Scientist: The target is a carboxymuconolactone decarboxylase family protein from Actinomycetes.

Target sequence: MARLTPVARRAAPPQVRAIYDDIFSPGRDPVAEPGTATGSPGDFWTVLANVPEIIVHARAFADDFVRSTSRELSRAQRELVIVRAAFNVESRFEYSQHRKFLRATGYPEEKADEIPVWTTSTAFSPQERVLLALTDEISLGGGRSQDITYDRLRAHFSEVAIVEASYIAAQYVMFGLLCRSLQLEYDAIPERCEEVTPQ

Starting nanobody: EVQLVESGGGLVQPGGSLRLSCTTSTSVFSEMAFGWYRQAPGKQRELVASISDEGITNYADSMKGRFTISRDNARNTVFLEMNNLTTEDTAVYYCNALLIRFGYMYDEYWGQGTQVTVSS

Computed backbone of the complex, before any changes:
Amino acid sequence: MARLTPVARRAAPPQVRAIYDDIFSPGRDPVAEPGTATGSPGDFWTVLANVPEIIVHARAFADDFVRSTSRELSRAQRELVIVRAAFNVESRFEYSQHRKFLRATGYPEEKADEIPVWTTSTAFSPQERVLLALTDEISLGGGRSQDITYDRLRAHFSEVAIVEASYIAAQYVMFGLLCRSLQLEYDAIPERCEEVTPQ
Amino acid sequence: EVQLVESGGGLVQPGGSLRLSCTTSTSVFSEMAFGWYRQAPGKQRELVASISDEGITNYADSMKGRFTISRDNARNTVFLEMNNLTTEDTAVYYCNALLIRFGYMYDEYWGQGTQVTVSS
């Protein structure tokens, strides 16, 4: 159960209502009918809607960096970074959602199951391994990246792609910390988003 | 509203073949990723095969070479061709669809399942 009060549609300003219509279907009040129309948790949007600019920015970020077809990183590469960042900050919501998005790109599930142990796994290409290393330096190492990591990044990626990967990793550390601190991973819907559970 | 309807299950002898179909009516079929999952009695649901909106396929290792997933966007249908079936393939098979609309929301759909029984 979220720590703060979600914003009901009736109380929401127009820019929030427009985002609600896109996420939860036109006219639906996501507080009275929790989750998305298909049962996905909605607390991230409805609780953070207490500051409308936050969900406006979160939507813009998702459009430009997660959903976009015009980034130098592929959808699969971006979701790989997000899944690893979510795993590292222990955000079950973000991990579960982005495992689904990674699968939707055609990424093999058995390979994705090895993301938690990528350092000992043989499943990942050199390009994937350096993205995972960068993600760990950001999400676990506090941004203390090694010169060798950047040497290897430059061998595989343009500077634009490196900035994209770094920004996405840092953004999902921030989203994950918010989800955990505000307890946004829990809502009142009868079904939880548990697509992948190790064990 | 998207509904997934599986068909093609049934009883088959070991070494036999079946073709499962998952049909839906939606204007966004070509934007969806699909998967076939199965659940045997007493076991967890497991992925069998998946196909992305761009047609990229993946298979669980134990299914590779025996099963083929495909999609027909013109008929809003996803197929699973299953060959060389064994009794270990006995399970309820589920169609799954995932639509990622704006990168921050998804819709996930499940069919009701179709029974596959491999028995002599």
């Amino acid at each position: 159960m979220a720590r703060l009060t979600p914003v009901a549609r009736r109380a929401a300003p127009p820019q929030v209502r427009a985002i609600y219509d896109d996420i939860f279907s036109p006219g639906r009040d996501p507080v009275a009918e929790p989750g998305t129309a298909t049962g996905s948790p909605g607390d991230f949007w409805t609780v953070l809607a207490n500051v409308p600019e936050i969900i406006v920015h979160a939507r813009a970020f998702a459009d430009d960096f997660v959903r976009s077809t015009s980034r130098e990183l592929s959808r699969a590469q971006r979701e790989l970074v997000i899944v690893r960042a979510a795993f590292n900050v222990e955000s079950r919501f973000e991990y579960s959602q982005h495992r689904k998005f990674l699968r939707a790109t055609g990424y093999p599930e058995e390979k994705a199951d090895e993301i938690p142990v990528w350092t000992t796994s043989t499943a990942f290409s050199p390009q994937e391994r350096v993205l995972l290393a960068l993600t760990d330096e950001i999400s676990l190492g506090g941004g203390r990246s090694q010169d060798i990591t950047y040497d290897r990044l430059r061998a595989h990626f343009s500077e634009v792609a490196i900035v994209e990967a770094s920004y996405i990793a840092a953004q999902y550390v921030m989203f994950g910390l918010l989800c955990r601190s505000l307890q946004l991973e829990y809502d009142a819907i009868p079904e939880r988003c548990e697509e992948v559970t190790p064990q | 509203e998207v509904q997934l309807v599986e068909s093609g299950g049934g009883l088959v002898q070991p070494g036999g073949s079946l073709r499962l179909s998952c049909t839906t009516s939606t204007s966004v079929f070509s934007e969806m990723a699909f998967g076939w999952y199965r659940q045997a009695p007493g076991k967890q649901r497991e992925l069998v095969a998946s196909i992305s909106d761009e047609g990229i396929t993946n298979y669980a290792d134990s299914m590779k070479g025996r099963f083929t997933i495909s999609r027909d966007n013109a008929r809003n249908t996803v197929f699973l061709e299953m060959n060389n079936l064994t009794t270990e393939d006995t399970a309820v098979y589920y169609c799954n669809a995932l639509l990622i609309r704006f990168g921050y929301m998804y819709d996930e759909y499940w069919g009701q399942g179709t029974q596959v029984t491999v028995s002599s």

Colleague: All structures and outcomes here are computed predictions, judged at the binding interface, rather than measurements.

Scientist: Numbering sequentially along each chain, what does the binder change A33→K in CDR1 do?

Colleague: The modelled interaction gets weaker. Alanine rests against the target's A104, and with lysine there is no reliable pose. A long, charged side chain probably fits poorly against that small nonpolar residue. The starting design remains the baseline.

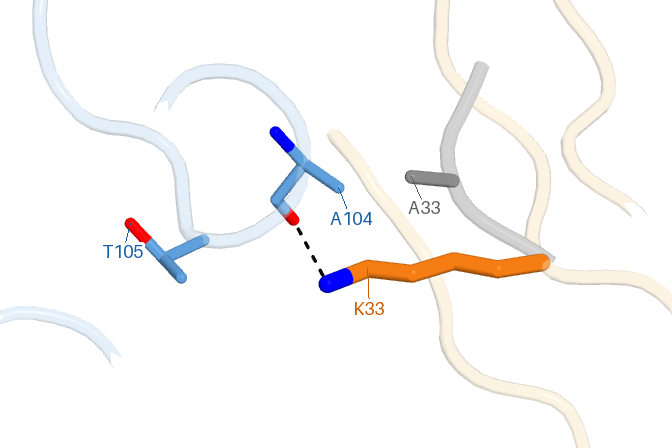
A33→K near target A104 and T105, with the old side chain gray, the new one orange and target residues blue. Throughout, dashed lines are the polar contacts of just the one model drawn; the text goes by what most predictions agree on, which may be fewer bonds.

Scientist: What about S52→D in CDR2?

Colleague: The predicted effect is negative, so serine stays. It sits against the target's T105, whereas the aspartate variant cannot be placed with confidence. Pressing a carboxylate against that surface may cost it water without supplying a partner.

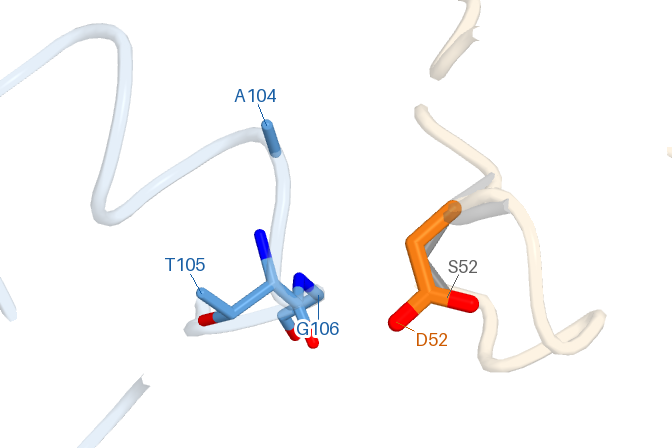
S52→D, laid onto the earlier pose, near target A104, T105 and G106.

Scientist: And L98→M together with Y104→N, both in CDR3?

Colleague: The modelled interaction gets much stronger. Methionine keeps leucine's contact with target K100 and also reaches F101. Tyrosine lay against target W45 and A62, while asparagine meets V66 and F101 and hydrogen bonds to Y172. The binder's I100 also gains target R67, and its M105 gains F24. A smaller polar residue may let the loop settle better, but neither change can be credited alone. Both enter the baseline.

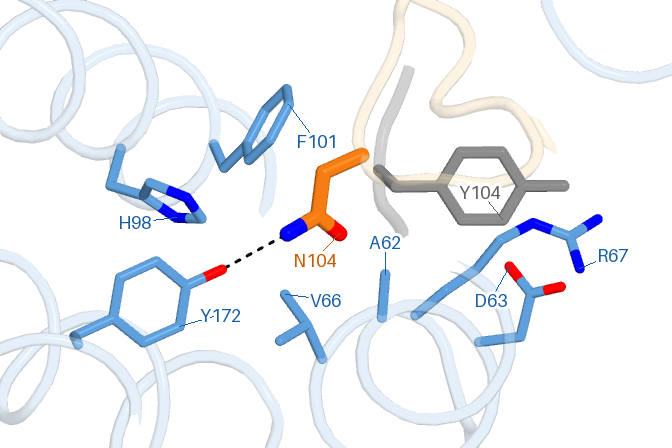
Y104→N among target residues including A62, V66, F101 and Y172.

Scientist: How does A33→W fare in CDR1?

Colleague: Its predicted effect is strongly negative. Alanine's fit against target A104 gives way to an uncertain pose. Since both lysine and tryptophan do poorly, I infer that there is little room here, and alanine stays.

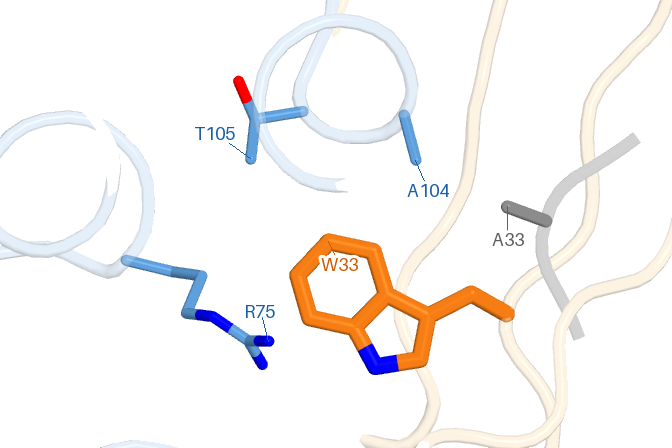
A33→W near target R75, A104 and T105.

Scientist: What happens with D53→R in CDR2?

Colleague: The modelled interaction becomes much weaker. Aspartate forms a salt bridge with the target's R75, and the arginine variant has no dependable placement. Reversing the charge probably turns attraction into repulsion. The baseline keeps aspartate.

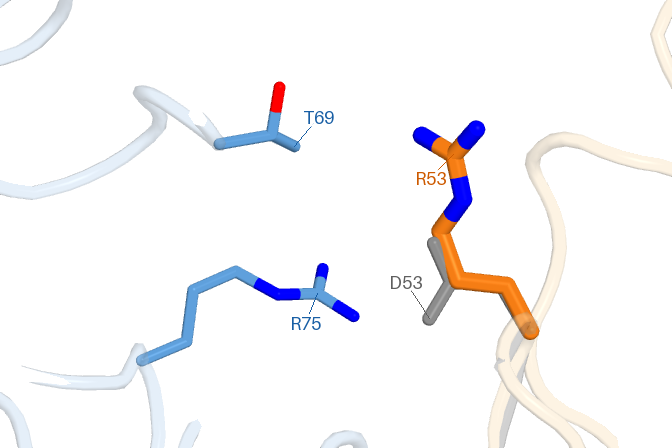
D53→R, laid onto the earlier pose, near target T69 and R75.

Scientist: How about Y109→D, at the end of CDR3?

Colleague: That has a large negative predicted effect and is dropped. Tyrosine leans on T38 in a target loop, and with aspartate the pose is unresolved. The ring probably offers a broad packing surface that a short, charged side chain cannot replace.

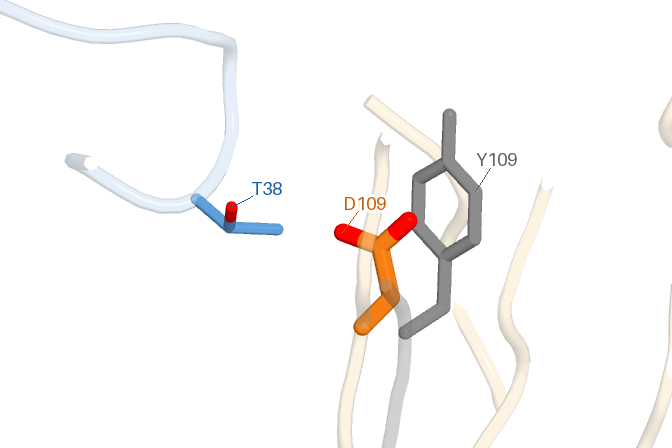
Y109→D beside target T38.

Scientist: Suppose D53→M in CDR2 comes with I100→R in CDR3?

Colleague: The modelled interaction gets far weaker, and neither is kept. Aspartate paired with target R75 and isoleucine nestled against target R67 and F101, but the variant yields no trustworthy pose. Methionine cannot form the salt bridge, and the new arginine could be repelled by R67. Either or both might be responsible.

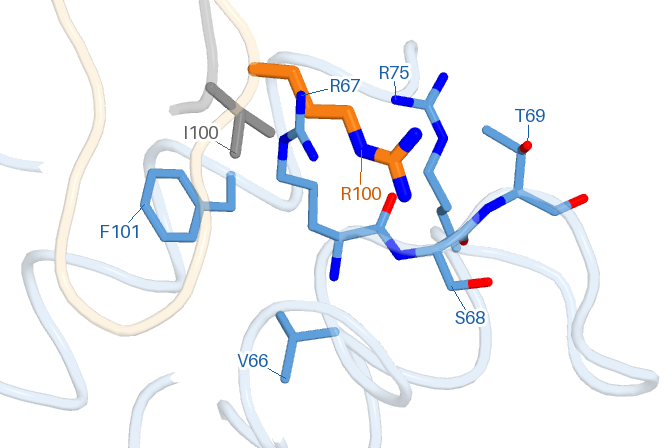
I100→R, laid onto the earlier pose, near target R67, R75 and F101.

Scientist: What does D107→G do in CDR3?

Colleague: The predicted effect is strongly negative. Aspartate both touches and hydrogen bonds to target T38, while glycine leaves the binder's position uncertain. Removing the side chain plausibly takes away an anchor and loosens the loop, so aspartate stays.

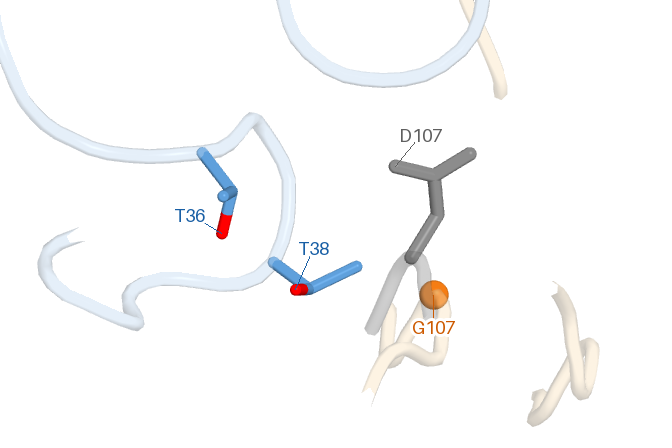
D107→G near target T36 and T38.

Scientist: And R101→H in the same loop?

Colleague: The modelled interaction weakens. Arginine hydrogen bonds to the backbone of target D22 and I23, whereas histidine only grazes R67. The binder's I100 also loses target R67, and its M105 loses F24. Histidine probably lacks the reach and spread of hydrogen bond donors to replace arginine, which is retained.

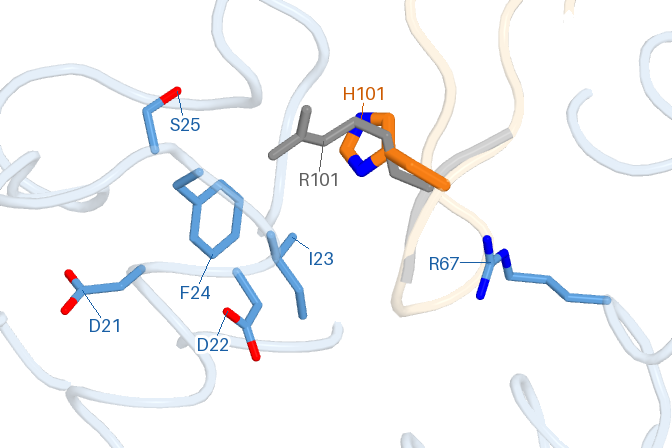
R101→H near target D22, I23, F24 and R67.

Scientist: What comes of A33→I in CDR1 with F102→Y in CDR3?

Colleague: Together they have a large negative predicted effect, so the baseline is unchanged. Alanine touched target A104, and phenylalanine lay against target D22, D63 and R67. The variant has no convincing pose. Crowding at binder position 33 would fit the earlier trials, but tyrosine's added hydroxyl could also contribute.

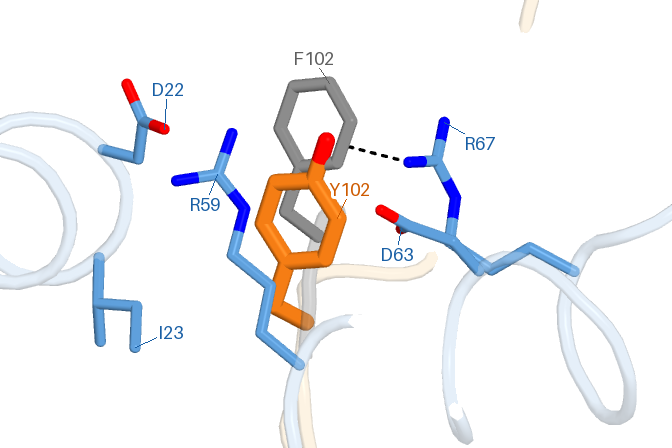
F102→Y near target D22, D63 and R67.

Scientist: What about S50→N in CDR2?

Colleague: The modelled interaction gets stronger. Serine has no consistent contact with the target, while asparagine hydrogen bonds to the backbone of target R103. Its longer amide side chain seems to span a gap that serine cannot. The binder's R101 also gains a backbone hydrogen bond to target R67. N50 joins the baseline.

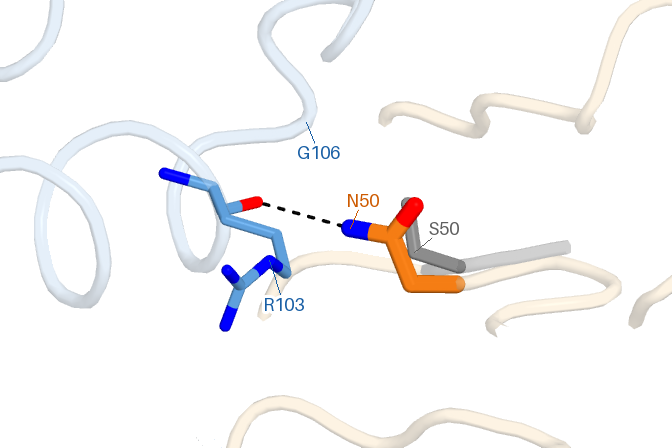
S50→N near target R103 and G106.

Scientist: How do R101→S and Y106→K fare together in CDR3?

Colleague: Their predicted effect is strongly negative. Arginine's hydrogen bonds to target D22, I23 and R67 give way to serine brushing R67 and T69. Tyrosine fitted against target S40, Q97, K100 and F101, but lysine merely skims D22, S25 and A37. The binder shifts, gaining contacts with target R103 and Y107 while its S52 and I100 lose theirs. Giving up both a polar anchor and aromatic packing probably unseats the loop, though their shares are unclear. Neither change is kept.

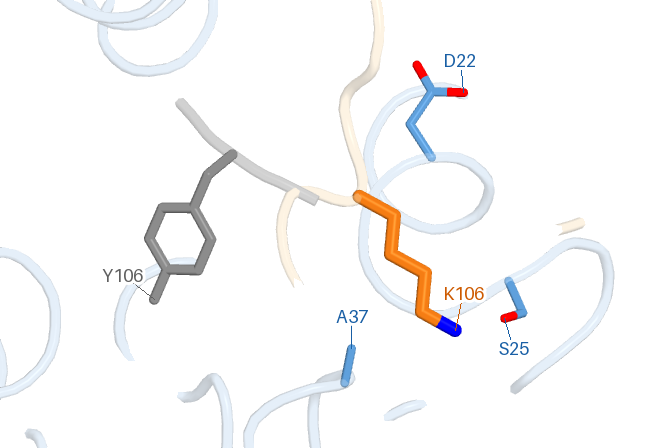
Y106→K near target D22, S25 and A37, with the old binder laid onto the new pose.

Scientist: And F102→S in CDR3?

Colleague: Here the predicted effect is positive. Phenylalanine rested on target D22 and R67, and serine instead hydrogen bonds to D63. This charged patch seems better suited to a small hydroxyl group than to a bulky ring. The baseline takes S102.

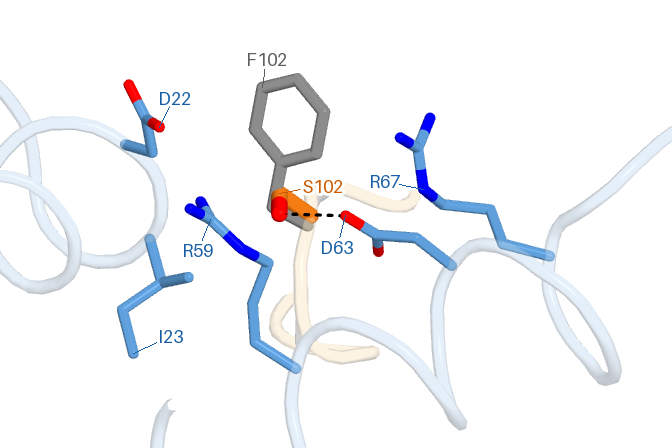
F102→S near target D22, D63 and R67.

Scientist: What if R101→K is combined with S102→W in that loop?

Colleague: The modelled interaction gets weaker. Lysine keeps the positive charge but loses arginine's hydrogen bonds, only brushing target D22, I23, S25 and R67. Tryptophan lies against target D63 and R67 without serine's hydrogen bond. The binder's D107 gains a hydrogen bond to target T38, while its I100 loses R67. The lost polar contacts may explain the result, but the changes cannot be separated, and both are dropped.

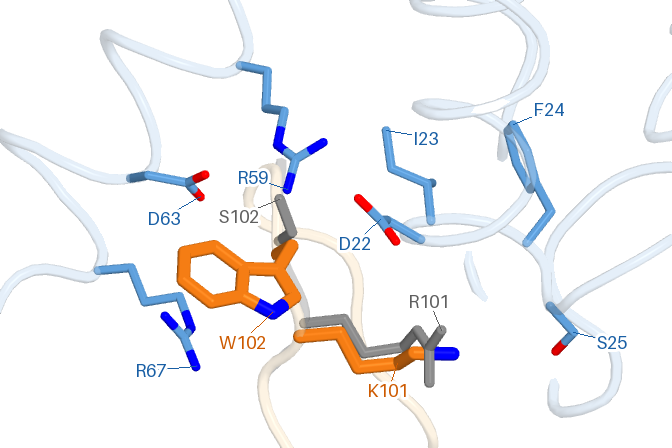
R101→K and S102→W near target D22, I23, D63 and R67.

Scientist: How does M105→S do in CDR3?

Colleague: It makes the modelled interaction stronger and enters the baseline. Methionine touched target I23, F24 and S40, whereas serine hydrogen bonds to W45 and the backbone of P41. The binder's R101 and S102 now lie against target I23, and S102 also hydrogen bonds to W45. The smaller residue may let the loop sit closer, apparently outweighing the lost contacts of binder I56 with target G106 and binder D61 with target E110.

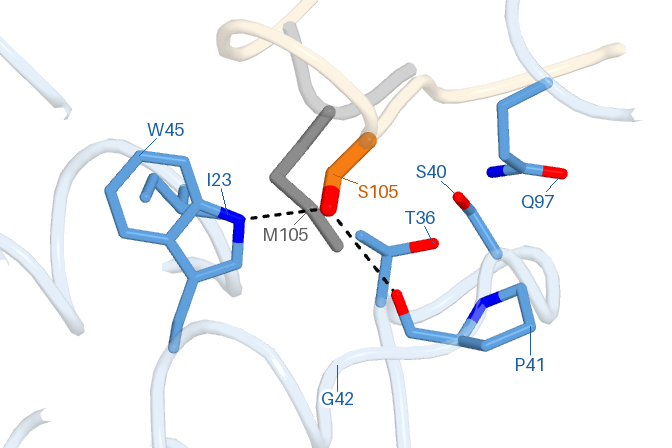
M105→S near target I23, S40, P41 and W45.

Scientist: What about E54→W in CDR2?

Colleague: The predicted effect is large and negative, so glutamate stays. Like its neighbor D53, it forms a salt bridge with target R75, and with tryptophan no reliable pose emerges. A bulky neutral ring probably cannot make up for that charge pairing.

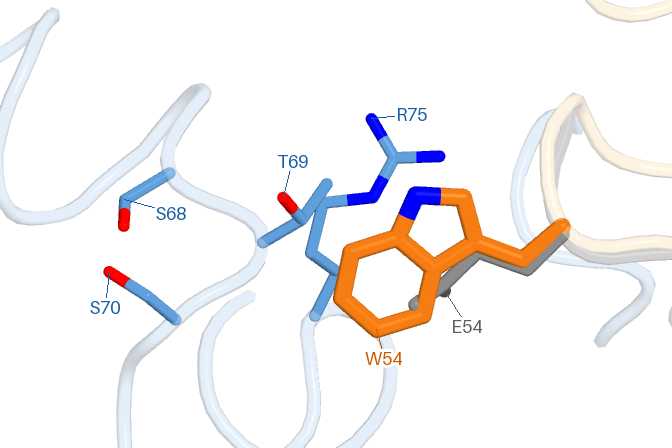
E54→W, laid onto the earlier pose, near target S68, T69 and R75.

Scientist: Which design comes out best overall?

Colleague: The one carrying S50→N, L98→M, F102→S, Y104→N and M105→S. Its modelled interaction is much stronger than the starting design's, and its interface is predicted with confidence.

Final nanobody: EVQLVESGGGLVQPGGSLRLSCTTSTSVFSEMAFGWYRQAPGKQRELVANISDEGITNYADSMKGRFTISRDNARNTVFLEMNNLTTEDTAVYYCNAMLIRSGNSYDEYWGQGTQVTVSS

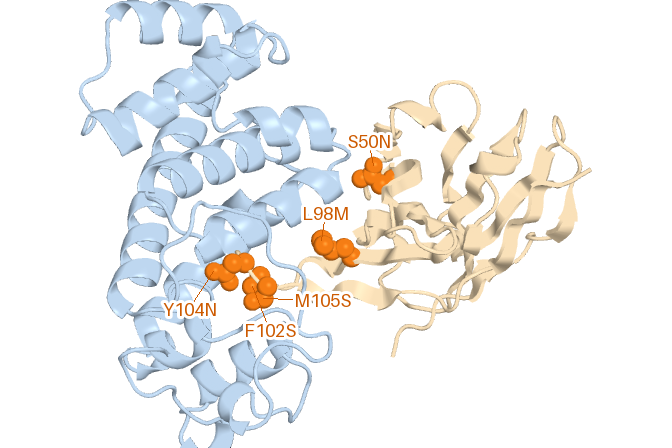
The final complex, with the target pale blue, the binder pale orange and side chains that differ from the start as orange spheres.

Scientist: So what does this target want from a binder?

Colleague: The predictions favor small polar residues in the middle of CDR3. In the final model, binder S102, N104 and S105 all hydrogen bond to target W45, with N104 also bonding to E94 and Q97, and S105 to the P41 backbone. The serines each helped alone, while N104 was only tried alongside M98.

Around them, the models favor nonpolar or aromatic side chains at binder M98, I100 and Y106, which gather on target F101, though none was changed alone. Binder R101 supplies a long hydrogen bond donor for the target's D22 backbone, while binder D107 and Y109 hold target T38 through hydrogen bonding and packing.

In the other loops, the predictions favor acidic D53 and E54 facing target R75, an amide at N50 reaching the target's R103 backbone, and small, uncharged A33 and S52 against target A104 and T105. They argue against bulk or charge at those snug sites, losing the acids opposite R75, replacing the binder's R101, or trimming the side chains that meet target T38.